# Side-chain edits in a minibinder against the chaperone NapD

The target is the chaperone NapD from Desulfobulbales.

Target sequence: MPISGVVISSRVTEKKEVLCCLATIPEVEVHGHDEKGNIVAVLETQSSEEMEKIIDRISKDRNVLHVGLTYLNTEDEAERMASGEKLEKPFGFRKPLPDESNR

Starting minibinder sequence: SEAMRMLRINTAVALAIMKVLGVSERERRQFAREATSRRALLRLMRRWLRKLQRKHSPDDPEAQFFIRLLENAIRRTEAQ

Computed backbone of the complex, before any changes:
Amino acid sequence: MPISGVVISSRVTEKKEVLCCLATIPEVEVHGHDEKGNIVAVLETQSSEEMEKIIDRISKDRNVLHVGLTYLNTEDEAERMASGEKLEKPFGFRKPLPDESNR
Amino acid sequence: SEAMRMLRINTAVALAIMKVLGVSERERRQFAREATSRRALLRLMRRWLRKLQRKHSPDDPEAQFFIRLLENAIRRTEAQ
């Protein structure tokens, strides 16, 4: 099961609303948040495809400015995270395979 | 295994905290490369705890909150 660490940047005035929304997503565990609107969370999903969907869902929230993926725990997922890396430049390189087409 | 899952979770938490507290991408990538075992992760987190405590004012409540979260990750990893 993929596990990632993320920093979710929210509008400062909307952080509480973002936190309430995140609390409804079982794959997301919030670990802390600051007064600048940064939210530290861990995502755990059944598959890399589900990870991408959850990140995309969070990214599309109008109160979320940015989702920064800071860690993805799987070497074979580094190439899939190339597309997620463009959201915040997670670890690993990007480029050849945002779709997991094999490289 | 549950032990490997907890190692991954605590690594993820530490790296996210480091990002919030201003640690560069280069340093976070090096941390991730070195954090290959429970013992390595503990050594890295303890080292970074000291660096972050020196970097941030004890009167900065937001920084101190995340520093406490890092201390919690260390304690969870010690209990594995």

All structures and binding outcomes described here come from computed models of the complex, not from measurement.

1. The first mutant carries A12L in helix 1 of the binder, where the alanine lies against target Y71. Predicted affinity falls relative to the starting design, which remains the parent, the best design so far. The mutant cannot be placed reliably on the target, so its contacts are unknown, although leucine may simply be too bulky for the space.

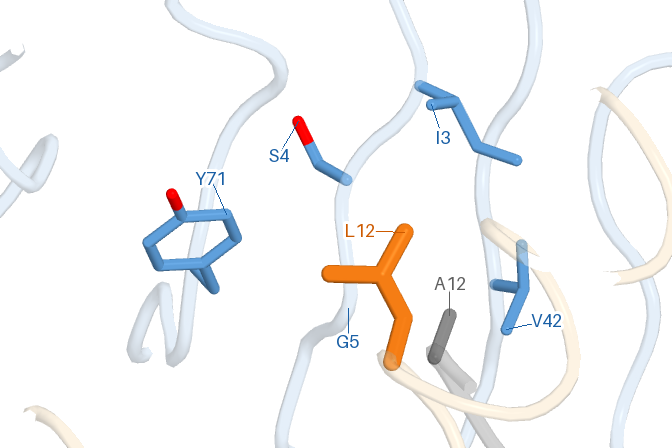
Binder edit A12L, with the old side chain in gray, the new one in orange, and target I3, S4, G5, V42 and Y71 in blue. Here and below, any dashes link polar atoms that lie close in one sampled model; the text goes by what most predictions agree on, which may be fewer bonds.

2. R5H replaces a helix 1 arginine that rests against target E44 and forms a salt bridge with it. The edit is predicted to weaken binding and is discarded. Histidine still touches E44 and hydrogen-bonds to it, while binder R8 gains a hydrogen bond to the backbone of target M1. These bonds apparently do not make up for the charge pairing that a mostly neutral histidine gives up.

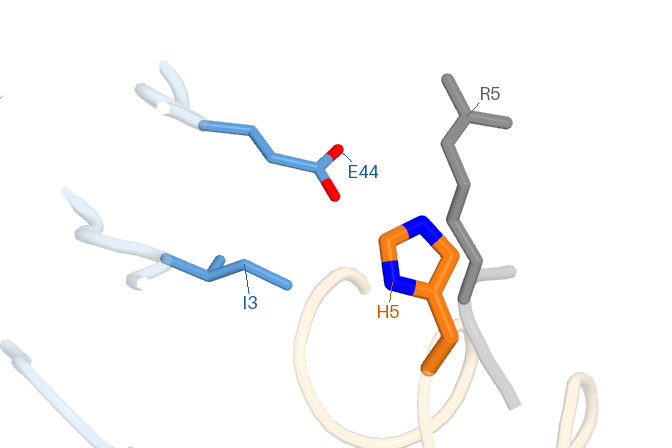
Binder edit R5H beside target I3 and E44.

3. I9T puts threonine in place of a helix 1 isoleucine that contacts target I3. This mutant underperforms in silico, and the parent stands. Threonine only grazes target I3 and V42, suggesting that the smaller, more polar side chain covers this hydrophobic patch poorly.

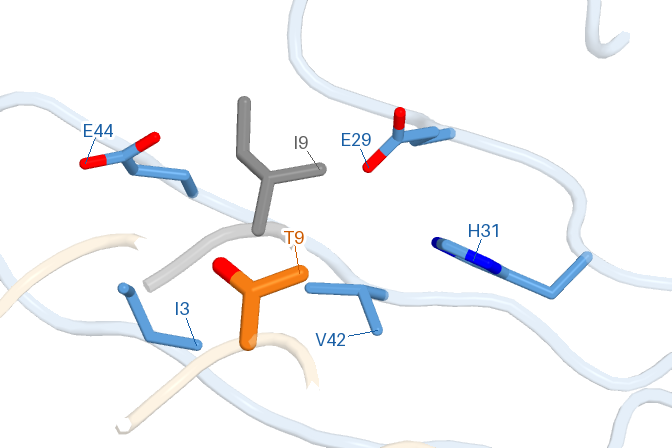
Binder edit I9T with target I3, E29, H31, V42 and E44.

4. Further along helix 1, K19Y exchanges a lysine that lies across target V7 and T70. Predicted affinity rises, and the mutant becomes the parent. Tyrosine meets the same residues, so the gain probably reflects how it meets them: a broad, rigid ring may cover the strand surface better than a flexible, charged chain.

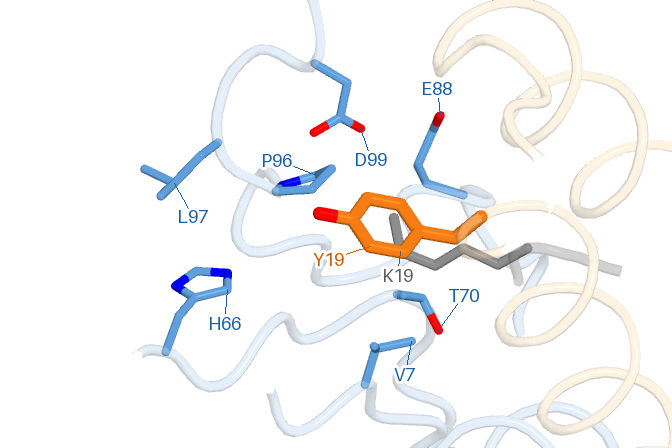
Binder edit K19Y among target residues including V7, H66 and T70.

5. F66R alters a helix 4 phenylalanine that sits on target G32, H33, D34 and V40. Predicted affinity is essentially unchanged, and the edit is not kept. Arginine finds no lasting partner, but the binder shifts, and its Y19 gains a hydrogen bond to target H66 and contact with target G68. These gains may offset the loss of the ring.

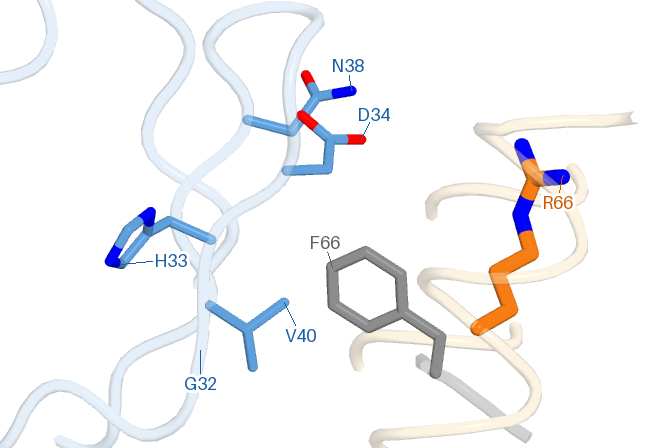
Binder edit F66R with target G32, H33, D34, N38 and V40.

6. I9Y returns to the isoleucine that, in the current parent, touches target I3 and V42. The mutant performs about as well as the parent in silico, so isoleucine stays. In a shifted pose, tyrosine contacts target H31 and V42 and hydrogen-bonds to target E29 and H31, while binder L15 reaches target T70. The new interactions seem to be an even trade for the contact with I3.

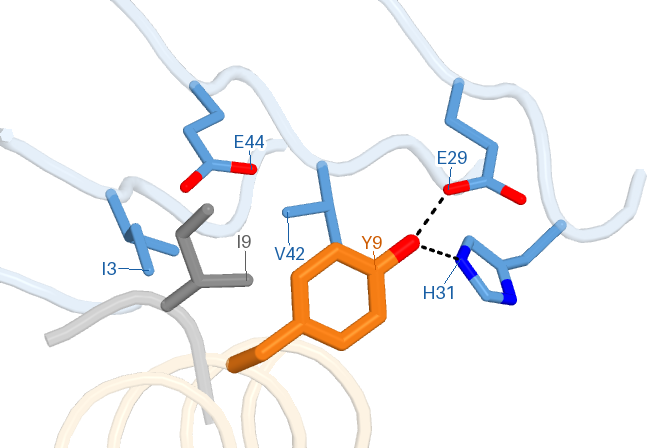
Binder edit I9Y with target I3, E29, H31, V42 and E44.

7. Y19Q substitutes glutamine for the tyrosine covering target V7 and T70. The edit is expected to reduce affinity and is dropped. Glutamine keeps T70 but loses V7, consistent with this position benefiting from a large ring that can bury the valine.

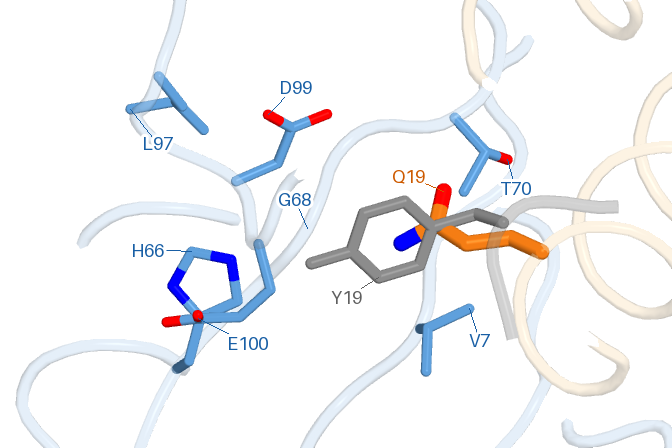
Binder edit Y19Q among target residues including V7, H66, G68 and T70.

8. V20N changes the next residue of helix 1, a valine that also leans on target V7. Predicted affinity falls, leaving the parent in place. Asparagine still touches V7, while in helix 4 binder L69 gains contact with target V40 and binder F66 loses target D34. A likely cost is that a polar amide, about as bulky as valine, is held against a side chain that cannot hydrogen-bond to it.

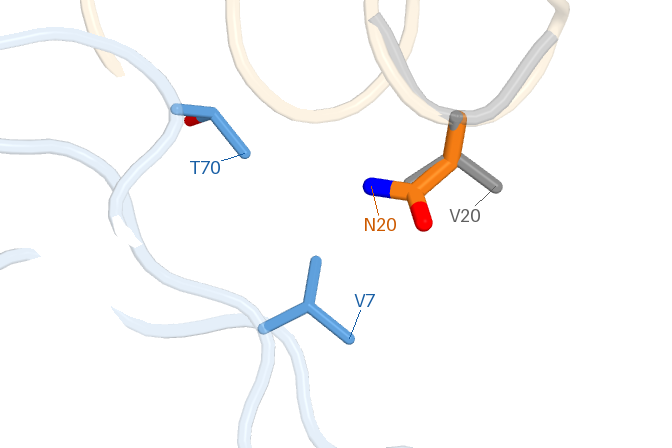
Binder edit V20N near target V7 and T70, with the old binder laid onto the new pose.

9. R5N places asparagine where the binder's arginine pairs with target E44. Binding is predicted to weaken sharply, and arginine is retained. Asparagine hardly reaches target I3 or E44. Together with R5H, this suggests that both charge and length matter: histidine loses the salt bridge but keeps a hydrogen bond, whereas the shorter asparagine has neither.

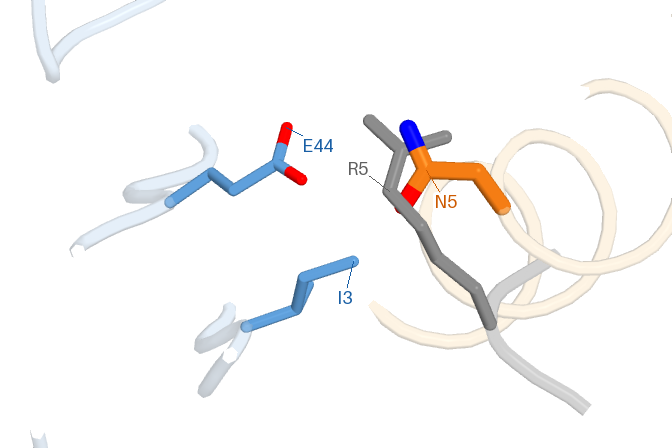
Binder edit R5N beside target I3 and E44.

10. I9F introduces phenylalanine at the isoleucine that meets target I3 and V42. The mutant underperforms the parent in silico and is set aside. The binder repositions, with the ring against target E29, H31 and V42 and binder A12 against V42. Like tyrosine, phenylalanine gives up I3, but it has no hydroxyl to bond with E29 and H31, which may be why only tyrosine breaks even.

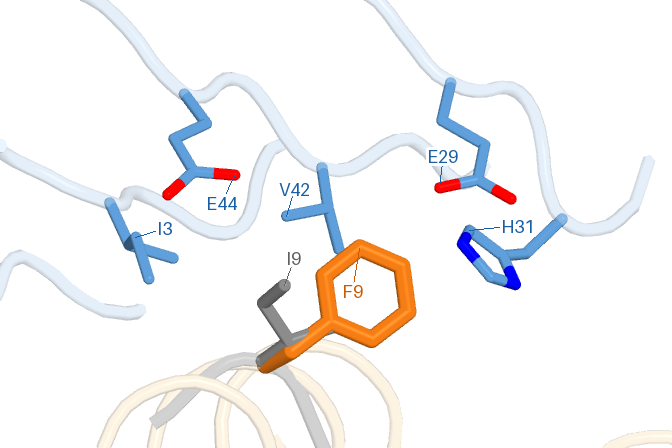
Binder edit I9F with target I3, E29, H31, V42 and E44.

11. A16K replaces a helix 1 alanine in contact with target V40. Predicted affinity falls steeply, and the edit is rejected. The modelling yields no dependable arrangement from which to read new contacts. Plausibly, the helix runs so close to the target's strands here that a long, charged side chain has nowhere to go.

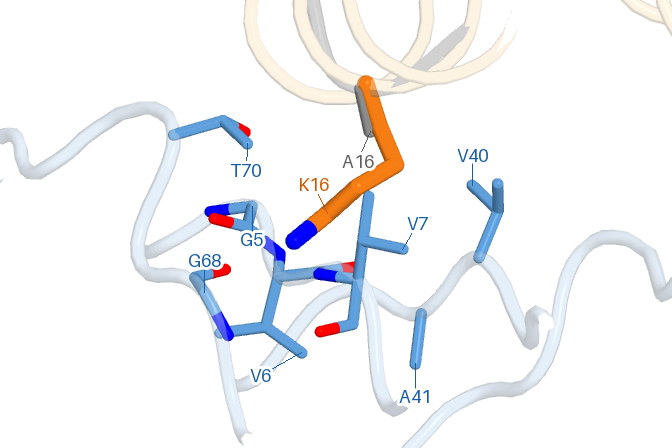
Binder edit A16K, laid onto the parent's pose, among target residues including G5, V6, V7 and V40.

12. V20G removes the side chain of the valine resting on target V7. The edit is expected to enhance affinity greatly, and this mutant, which also carries K19Y, becomes the parent. Glycine itself only brushes V7, but binder A16 now meets target G5, and binder Y19 touches target G68 and hydrogen-bonds to target H66. Binder T11 and A12 lose target Y71, and binder F66 loses target D34. Removing bulk probably lets helix 1 settle into a better fit on the strands, which neither valine nor asparagine allows.

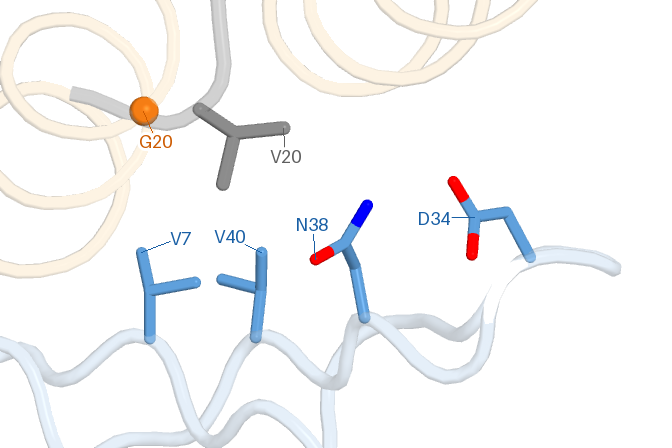
Binder edit V20G with target V7, D34, N38 and V40.

13. H56Y changes a histidine in a binder loop that has no consistent contact with the target. Predicted affinity stays about level, and the parent is kept. The pose moves, and tyrosine lies against R94 and L97 near the target's C-terminus. Binder G22 forms a backbone hydrogen bond with L97, and binder R26 forms a salt bridge with target D99. However, binder E27 approaches the like-charged D99, and binder R8 loses its hydrogen bond to the backbone of target N73, so gains and costs may cancel.

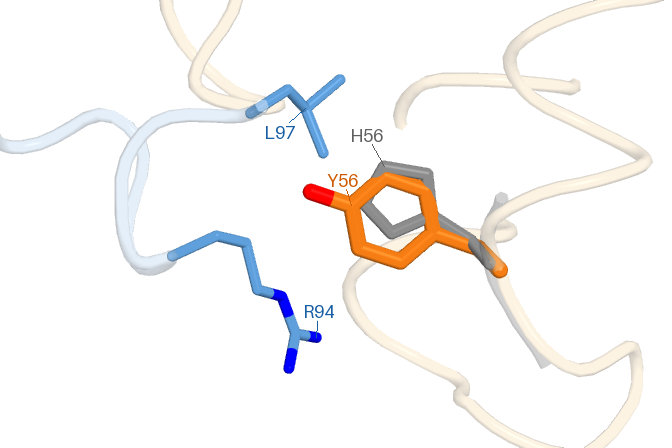
Binder edit H56Y near target R94 and L97, with the old binder laid onto the new pose.

14. E25M replaces a helix 2 glutamate that lacks a stable partner on the target. The edit is predicted to leave binding much as it was and is not carried forward. Methionine does not engage the target either, which probably explains the neutral result. Elsewhere, binder A12 gains target S4, binder L15 loses target Y71, and binder R8 loses its bond to the backbone of target N73.

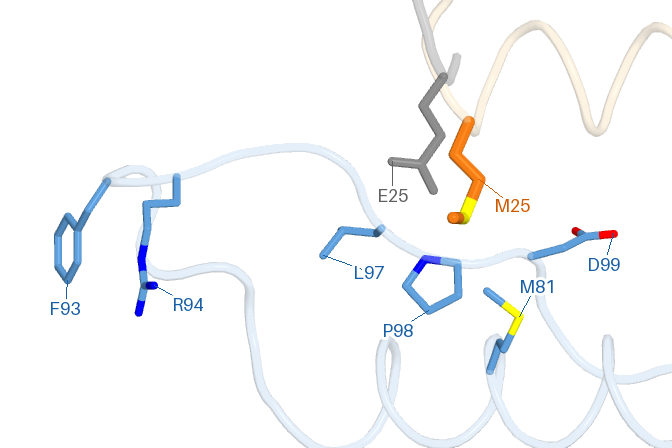
Binder edit E25M with target M81, F93, R94, L97, P98 and D99.

15. R26H alters the neighbouring arginine, which likewise makes no persistent target contact in the parent. In silico the mutant roughly matches the parent, which is retained. Histidine also stays unengaged, suggesting that this position contributes little in the parent's pose.

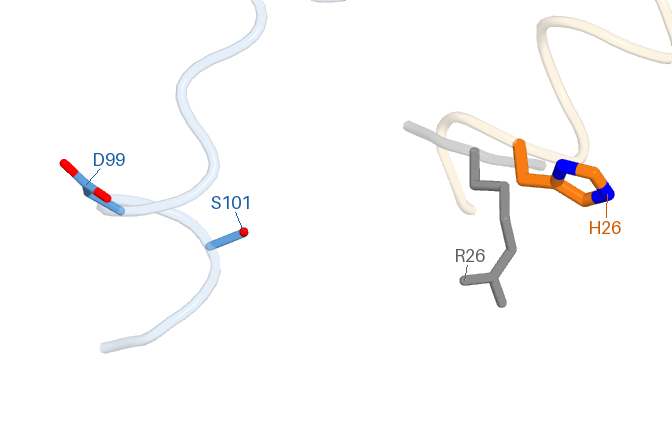
Binder edit R26H beside target D99 and S101.

16. F65Y adds a hydroxyl to a helix 4 phenylalanine that, in this parent, covers target G32, H33, D34 and V40. Predicted affinity falls by a wide margin, and phenylalanine stays. Tyrosine keeps G32, H33 and D34 and hydrogen-bonds to the H33 backbone, but it loses V40, and binder F66 parts from target V7. Accommodating the hydroxyl seems to draw both rings off the valines, costing more than the new bond returns.

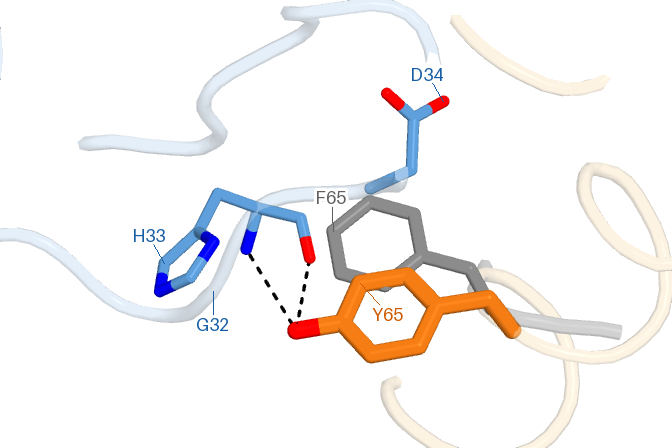
Binder edit F65Y near target G32, H33 and D34, with the old binder laid onto the new pose.

The best design overall combines K19Y and V20G. It far outperforms the starting design in silico, and its interface is modelled with confidence.

Final sequence: SEAMRMLRINTAVALAIMYGLGVSERERRQFAREATSRRALLRLMRRWLRKLQRKHSPDDPEAQFFIRLLENAIRRTEAQ

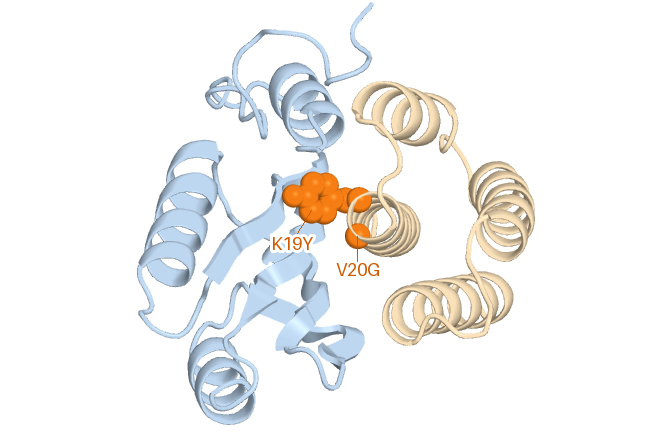
The whole final complex, with the target in pale blue, the binder in pale orange, and the side chains that differ from the start as orange spheres.

The predictions favor a binder that lays helix 1 closely along the strands of NapD. They prefer a long, positive side chain at binder position 5 to pair with target E44, and an aromatic tyrosine at position 19 to cover target V7, G68 and T70 and bond with target H66. At position 9, isoleucine suits target I3, and tyrosine is a comparable alternative. Small residues are preferred at positions 12, 16 and 20, with alanine at the first two and glycine at the last. Binder R8, V13 and L15 also contact the target in the final model, although no edit tests them.

Helix 4 supplies the other main surface, where binder F65, F66 and L69 gather around target V40. Phenylalanine is strongly favored over tyrosine at position 65, whereas position 66 tolerates arginine, at least before V20G. The models argue against shorter, neutral residues at position 5, threonine or phenylalanine at 9, added bulk at 12 or 16, and polar amides at 19 or 20. The edits tried at 25, 26 and 56 bring no predicted gain, even when they draw in the target's C-terminal region.